# Mutational analysis of a minibinder against an archaeal thymidylate kinase

The binder covers a mostly helical surface of a probable thymidylate kinase from Archaea, where aliphatic and aromatic side chains form a hydrophobic patch bordered by charged residues, many of them acidic. All structures and binding effects described here are computational predictions, not measurements.

Target sequence: MERGKLIVIDGTDGAGKETQTKLLEERLNAEGIHVIKYSFPNYDSIYGKMISQYLQGDFGKSTEVHPKLASILYALDRGMVADEMTGHLESGHYILCDRYIESNIAYQQAKLPEKEREEFFKWLTDLEHNELRVPVSDAVLFLRVPVDISRTNMDNREELDGHEENQNYQQEVLRSYEALAKDSDKWTIIDCTNNGEMCSREEIHKEIYQAIQ

Starting binder sequence: DKSVYIRIIRIIIKIFSPFADEETRDKLEEAYEKLQSNKPSREEAEEIGKAAPQIVQNYLQKYPEER

Predicted starting complex, target first:
């Protein structure tokens, strides 16, 4: 049986990842592809609850918690389901992830000086892929939205977490995603705005679908 | 599967053991040895897997300047 694909929909907060993950899941299911959906972090898990505490500032300002320490929480949360994910892929099922290892890299390396990011990238990918056996993604769809527009998308939310509150940090994270996308052929940048306005959900979905063919 | 808990506990020991008090370190090492040498029930593996997160949380709350 042919191994399934792991497809990541990623990007900064307010980029519409949940909506686009659902649209892609529905389309692939309609085409007869069995899809398993994950959303990371899983805030209901033991490590996911610690991630909530981290984001709420229980361990100090989230942007000031060392990237290695913060990234371990996300890695452990994914590690809890690594064998389950591998089993799905080996059964020929597709996996769609709303965020994945790429978010962990992008957000946490944004806290580091540029010269330290390559070492962090190697350390984190070794931790997640080799030590925790988290499966490697096959395609990464980076939903690119300027910070000012993505913040508008979040204005109706009851509460912003520690990453979402800091617009300077969100800008650096956006630059971090862009750098990762330039260095890898499995990344596709999906420009979600045109002339300062969000594209329609259907226009964005069309580009995402085309990128994974 | 208990393999996931073994990998997680190993990571926690590797990273946090130098900063843990002796009681916490002993608990981690005991949990790791139990998971490796025995075939614990699913319930036992889950209880061991739940204890390890508490050590991570205690470290995060106690030593902010080490980050």
């Amino acid at each position: 049986m042919e191994r399934g694909k792991l497809i990541v929909i990623d990007g900064t907060d307010g980029a519409g990842k949940e909506t686009q993950t659902k649209l892609l899941e529905e389309r692939l299911n309609a085409e007869g592809i069995h899809v398993i959906k994950y959303s990371f972090p899983n805030y209901d898990s033991i490590y996911g609850k610690m991630i909530s505490q981290y984001l709420q500032g229980d361990f100090g300002k989230s942007t000031e918690v060392h990237p290695k320490l913060a990234s371990i929480l996300y890695a452990l949360d994914r590690g809890m389901v690594a064998d389950e994910m591998t089993g799905h892929l080996e059964s020929g099922h597709y996996i769609l992830c709303d965020r994945y290892i790429e978010s962990n890299i992008a957000y946490q390396q944004a806290k580091l000086p540029e010269k330290e990011r390559e070492e962090f990238f190697k350390w984190l990918t070794d931790l997640e892929h080799n030590e925790l056996r988290v499966p490697v993604s096959d395609a990464v769809l980076f939903l690119r939205v300027p910070v000012d527009i993505s913040r508008t998308n979040m204005d109706n939310r009851e509460e912003l977490d520690g990453h979402e509150e800091n617009q300077n940090y969100q800008q650096e994270v956006l630059r971090s995603y862009e750098a990762l996308a330039k260095d890898s052929d499995k990344w596709t940048i999906i420009d979600c705005t045109n002339n300062g306005e969000m594209c329609s959900r259907e226009e964005i979905h069309k580009e995402i679908y085309q990128a994974i063919q | 599967d208990k393999s996931v808990y073994i990998r997680i506990i190993r990571i926690i020991i590797k990273i946090f053991s130098p900063f843990a008090d002796e009681e916490t370190r002993d608990k981690l090492e005991e949990a790791y040895e139990k998971l490796q040498s025995n075939k614990p029930s699913r319930e036992e593996a889950e209880e061991i897997g739940k204890a390890a997160p508490q050590i991570v949380q205690n470290y995060l709350q106690k030593y902010p300047e080490e980050r």

The 67-residue binder meets this surface with helices 1 and 3. Helix 1 lies across target Ile72, Leu76 and Met80 and reaches Asp83 and Glu131, while helix 3 covers target Ile46, Met50 and Phe59. Each candidate is made from, and compared with, the best design so far, called the parent.

## 1. Phe19Val, Gly49Ala and Pro53Met

This triple mutant underperforms in silico and is set aside. In binder helix 3, Pro53 rests against target Ile46 and Tyr47, whereas Met53 reaches target Met50 and Leu73. Binder Ala49 only grazes the proline's former partners, and loop position 19 has no stable contact before or after. The binder shifts, separating its Val56 and Gln57 from target Met50 and its Leu60 from target Phe59. Added bulk may displace helix 3, but no single mutation can be blamed.

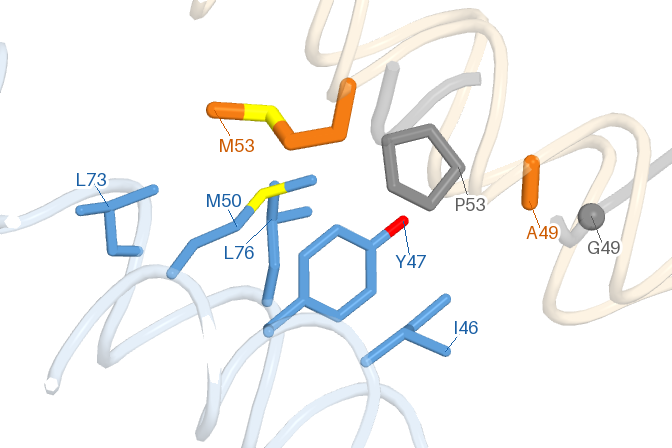
Pro53Met and Gly49Ala near target Ile46, Tyr47, Met50 and Leu73, with old side chains in gray, new ones in orange and target residues in blue. These views use one predicted model apiece and draw its polar contacts as dashes; a bond that most other predictions lack is treated as absent in the text.

## 2. Ile8Val, Ala52Gly and Arg67Lys

Together these mutations give a poorer predicted binder, so the parent stays. Binder Ile8 in helix 1 normally nestles among target Tyr47, Leu76 and Met80, and the binder's terminal Arg67 touches target Leu69. Binder Ala52 makes no lasting contact. The candidate cannot be placed reliably on the target. A smaller side chain at 8 and a flexible glycine in helix 3 are both plausible liabilities, but their effects are not separated.

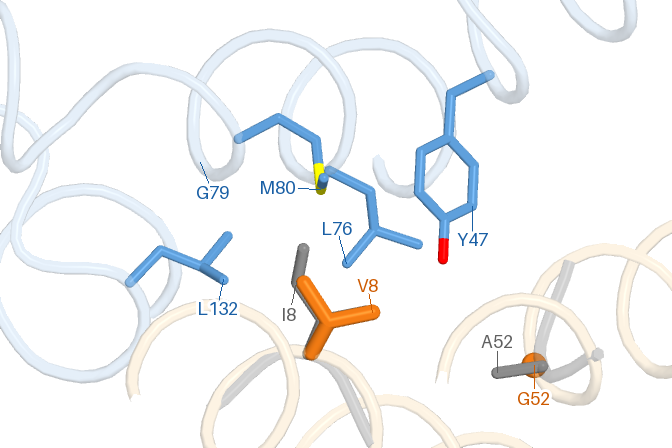
Ile8Val and Ala52Gly with target Tyr47, Leu76, Gly79, Met80 and Leu132.

## 3. Phe19Val

With Phe19Val alone, predicted affinity decreases, and the mutation is not kept. Neither side chain holds a steady contact with the target from this position in the loop after binder helix 1, so the contacts do not explain the loss.

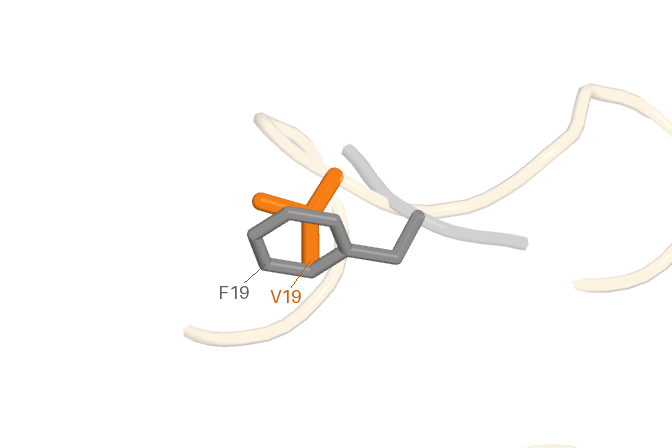
Phe19Val, with the old binder laid onto the new pose and no target residue near enough to draw.

## 4. Arg7Glu

Arg7Glu yields a far poorer predicted binder and is discarded. In the parent, Arg7 of helix 1 forms a salt bridge with target Asp83 and lies against target Arg133. The mutant has no reliable bound arrangement. Charge reversal probably replaces the attraction to target Asp83 with repulsion between carboxylates.

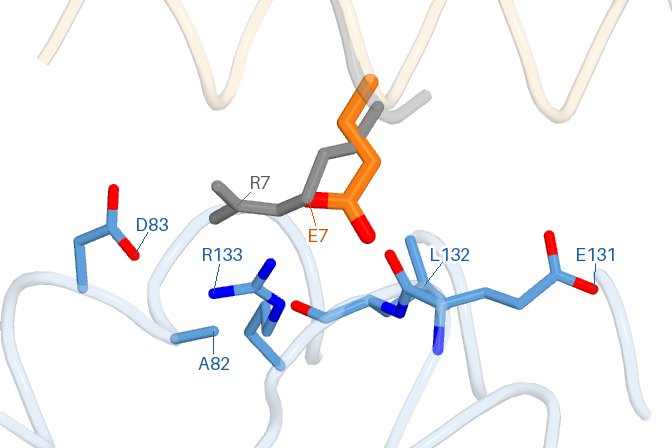
Arg7Glu laid onto the parent's pose, with target Asp83, Glu131, Leu132 and Arg133.

## 5. Tyr59Glu

Predicted affinity is essentially unchanged by Tyr59Glu, and the parent is retained. Neither tyrosine nor glutamate engages the target consistently from this helix 3 position, which may be why exchanging an aromatic ring for a charge is tolerated.

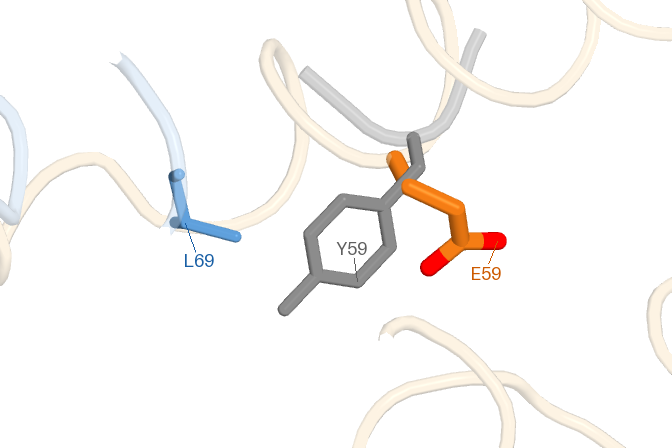
Tyr59Glu with target Leu69.

## 6. Ile15Val

The Ile15Val candidate outperforms the parent in silico and replaces it. Ile15, late in binder helix 1, contacts target Ile72. Valine keeps that contact and also meets target Trp123. It remains hydrophobic and β-branched while being one carbon smaller, which may let this part of the helix settle closer to the tryptophan ring.

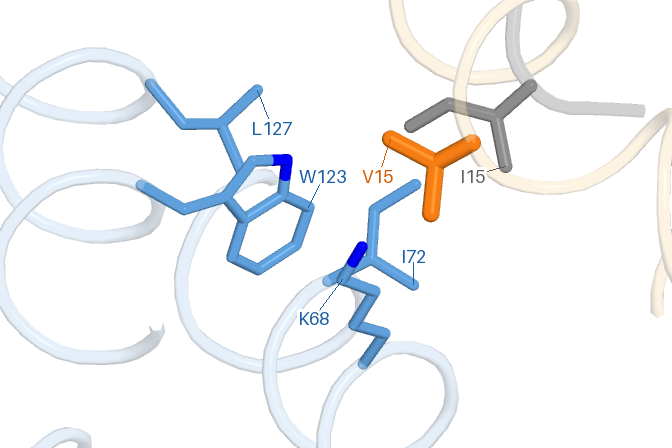
Ile15Val with target Lys68, Ile72, Trp123 and Leu127.

## 7. Gln57Ile

Introducing Gln57Ile decreases predicted affinity, so glutamine stays. From binder helix 3, Gln57 lies along target Met50 and Gln53 and hydrogen-bonds to the latter. Isoleucine keeps only the methionine contact. The site appears to suit a side chain offering both a nonpolar stem and a polar tip.

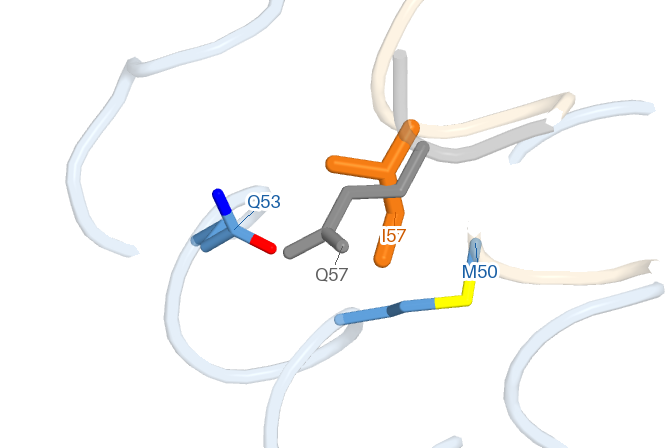
Gln57Ile with target Met50 and Gln53.

## 8. Phe19Val

On the parent carrying Val15, Phe19Val performs about equally in silico and is not adopted. The binder's Phe19 now rests against target His66 and Leu69, whereas valine only brushes Leu69. Elsewhere, binder Arg67 gains contact with target Gly60. The ring's contacts seem either to add little or to be offset by that gain.

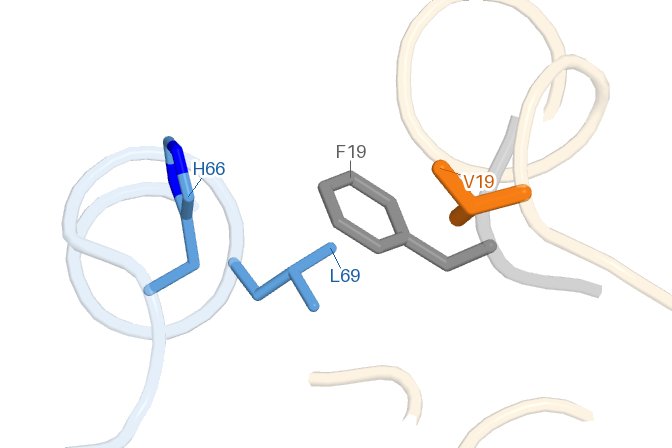
Phe19Val with target His66 and Leu69.

## 9. Arg7Phe, Ile11Val and Phe19Leu

Predicted affinity decreases sharply with this combination, which is dropped. The parent's Arg7 pairs with target Asp83, its Ile11 in helix 1 sits among target Ile72, Leu127, Glu131 and Leu132, and its Phe19 meets target His66 and Leu69. No dependable pose emerges for the candidate. Phenylalanine cannot form the salt bridge, a likely cause given the Arg7Glu result, although the other mutations may contribute.

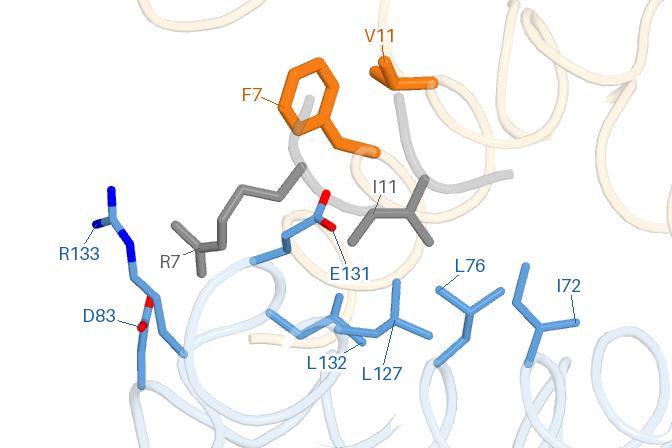
Arg7Phe and Ile11Val laid onto the parent's pose, with target Ile72, Asp83, Leu127, Leu132 and Arg133.

## 10. Asp26Lys

Asp26Lys makes neither a better nor a poorer predicted binder, and the parent stands. The position lies in binder helix 2 and has no persistent target contact with either charge, consistent with the neutral result.

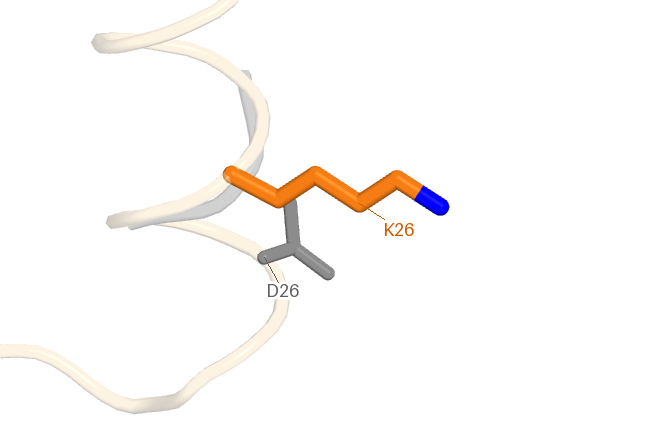
Asp26Lys, with no target residue close enough to draw.

## 11. Tyr63Glu

The Tyr63Glu candidate matches the parent in silico and is not taken forward. Neither residue makes a stable target contact here, near the end of binder helix 3. Binder Arg7 gains packing with target Leu132, and binder Lys14 with target Glu131, without a net predicted benefit.

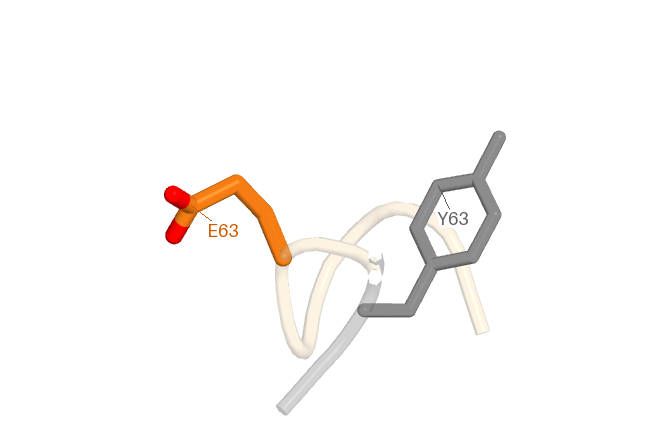
Tyr63Glu, with no target residue within drawing range.

## 12. Ile11Val, Phe19Val and Pro64Ala

These three mutations increase predicted affinity, and all pass into the new parent. In binder helix 1, Val11 keeps the contacts with target Ile72, Leu127 and Leu132 and trades Glu131 for Leu76, a more hydrophobic neighbor. In helix 3, Pro64 only skims target Phe59 and Gly60, whereas Ala64 sits against the Phe59 ring. Binder Val19 gives up target His66 and Leu69.

Binder Val4, Arg7 and Tyr59 also gain contact with target Asp83, Leu132 and Leu69, respectively, while binder Lys50 loosens from target Ile46. Better nonpolar fit at 11 and a more helix-compatible residue at 64 could each help, but the gain belongs to the combination.

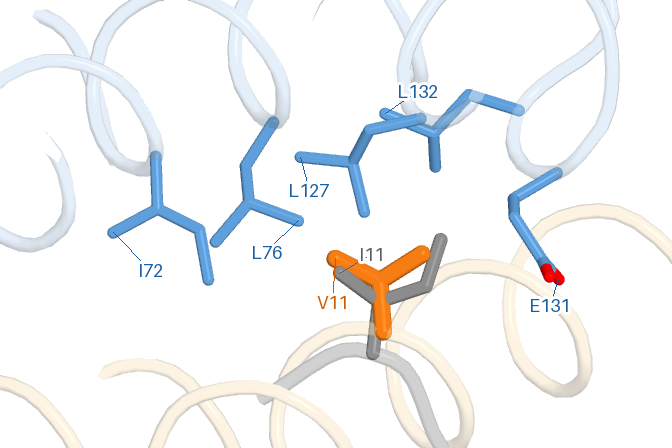
Ile11Val with target Ile72, Leu76, Leu127, Glu131 and Leu132.

## 13. Lys50Arg

Lys50Arg leaves predicted affinity about level, so lysine remains. In binder helix 3, Lys50 makes only glancing contact with target Ile46, and arginine finds no regular partner. A charge-preserving exchange at this margin of the interface appears to matter little.

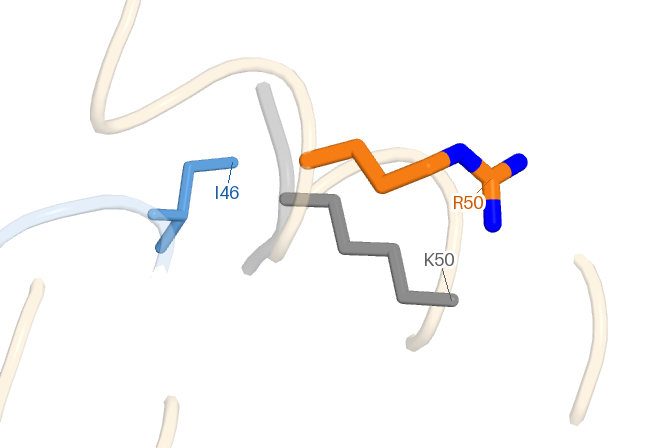
Lys50Arg with target Ile46.

## 14. Leu60His

The Leu60His candidate is a poorer predicted binder and is not retained. Leu60 of binder helix 3 fits against target Phe59 and Leu73. Histidine keeps both and adds target Leu69, including a hydrogen bond to its backbone. Binder Val11 gains target Glu131, but binder Val4, Tyr5 and Tyr63 lose target Asp83, Met80 and Val65, respectively. The new hydrogen bond may not repay these losses and the cost of burying a polar ring among hydrophobic side chains.

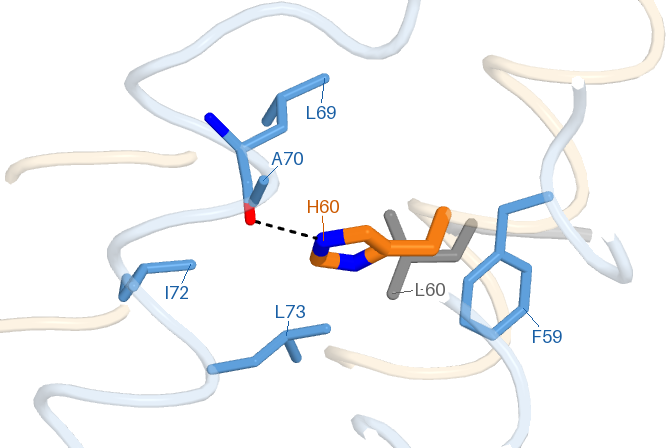
Leu60His with target Phe59, Leu69, Ile72 and Leu73.

## 15. Lys14Met

With Lys14Met, performance in silico is about the same, and the parent is kept. Lys14 in binder helix 1 forms salt bridges with target Asp126 and Glu131, while methionine simply leans on Glu131. These ion pairs may be worth little more than the packing that replaces them, as is common when water competes for the charges.

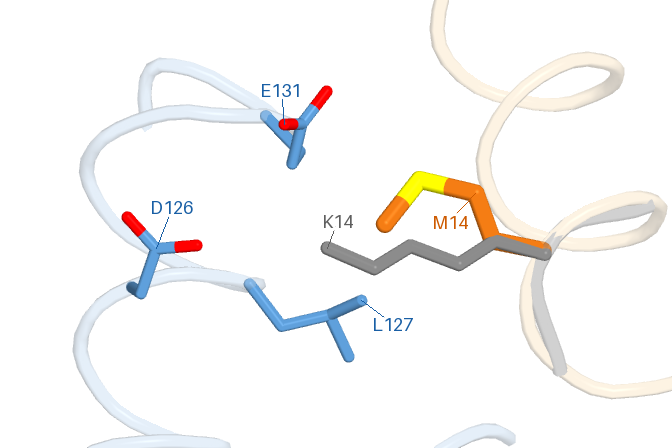
Lys14Met with target Asp126, Leu127 and Glu131.

## 16. Arg7Lys

Arg7Lys produces a better predicted binder, which becomes the parent. In helix 1, arginine pairs with target Asp83 and touches Leu132, but also lies close to the target's positively charged Arg133. Lysine preserves the salt bridge and the Leu132 contact, adds a hydrogen bond to that leucine's backbone, and no longer abuts Arg133. Reduced repulsion and the new bond probably outweigh the contacts lost between binder Val4 and target Asp83 and between binder Tyr59 and target Leu69.

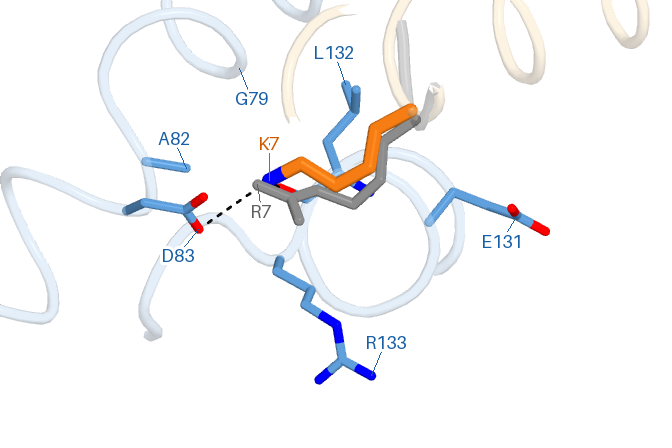
Arg7Lys with target Asp83, Glu131, Leu132 and Arg133.

## 17. Gln57Ile

Made on the parent carrying Lys7, Gln57Ile underperforms in silico and is left behind. Binder Gln57 contacts target Met50 and Phe59 and hydrogen-bonds to target Gln53, whereas isoleucine retains only Met50. Binder Tyr59 regains target Leu69, apparently without compensating. The same outcome on two parents supports a role for the glutamine amide.

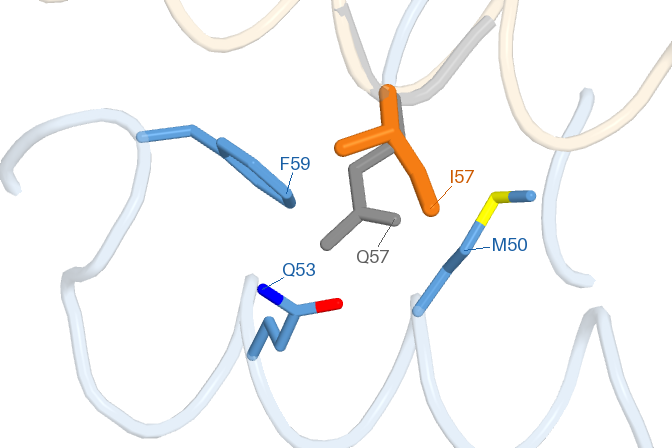
Gln57Ile with target Met50, Gln53 and Phe59.

## 18. Tyr32Lys

Predicted affinity decreases with Tyr32Lys, and the parent is unchanged. Neither residue has a sustained target contact from binder helix 2, and binder Tyr59 even gains target Leu69. The contacts do not account for the result, though an effect on the binder's own fold is possible.

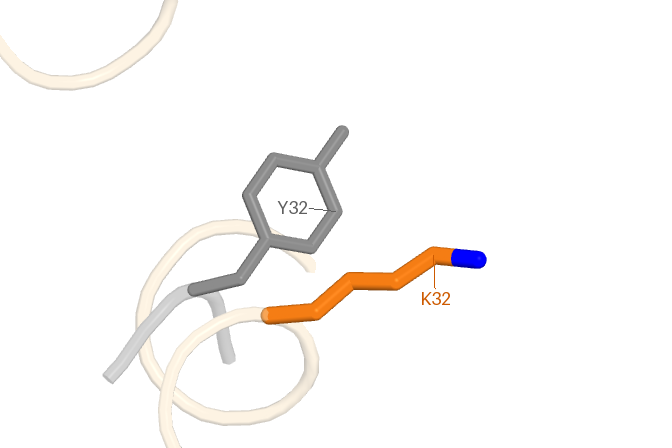
Tyr32Lys, with no target residue near enough to show.

## Final design and interface preferences

The best design overall is candidate 16, a far better predicted binder than the starting design, with a confidently modelled interface. It carries Arg7Lys, Ile11Val, Ile15Val, Phe19Val and Pro64Ala.

Final binder sequence: DKSVYIKIIRVIIKVFSPVADEETRDKLEEAYEKLQSNKPSREEAEEIGKAAPQIVQNYLQKYAEER

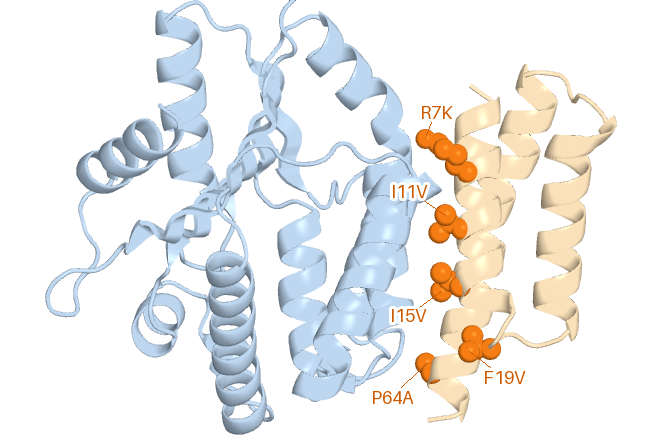
The final complex, with the target in pale blue, the binder in pale orange and side chains that differ from the start as orange spheres.

On binder helix 1, the predictions favor a hydrophobic face of Val4, Tyr5, Ile8, Val11, Ile12, Val15 and Phe16, covering target Leu69, Ile72, Leu76, Met80, Trp123, Leu127 and Leu132. Valine is preferred to isoleucine at binder position 15, while Val11, like Val19 and Ala64, is favored only as part of a combination. Binder position 7 calls for a positive charge facing target Asp83, preferably lysine. The charge at binder position 14 appears replaceable.

On helix 3, the favored design places Pro53, Val56, Leu60 and Ala64 over target Ile46, Tyr47, Met50, Phe59 and Leu73, with binder Gln57 supplying a hydrogen bond to target Gln53. The substitutions tried at binder positions 26, 50, 59 and 63 make little predicted difference. The predictions argue against an acidic residue at 7, and probably an uncharged one, as well as isoleucine at 57, histidine at 60 and lysine in place of the binder's Tyr32, even though that residue lies outside the interface.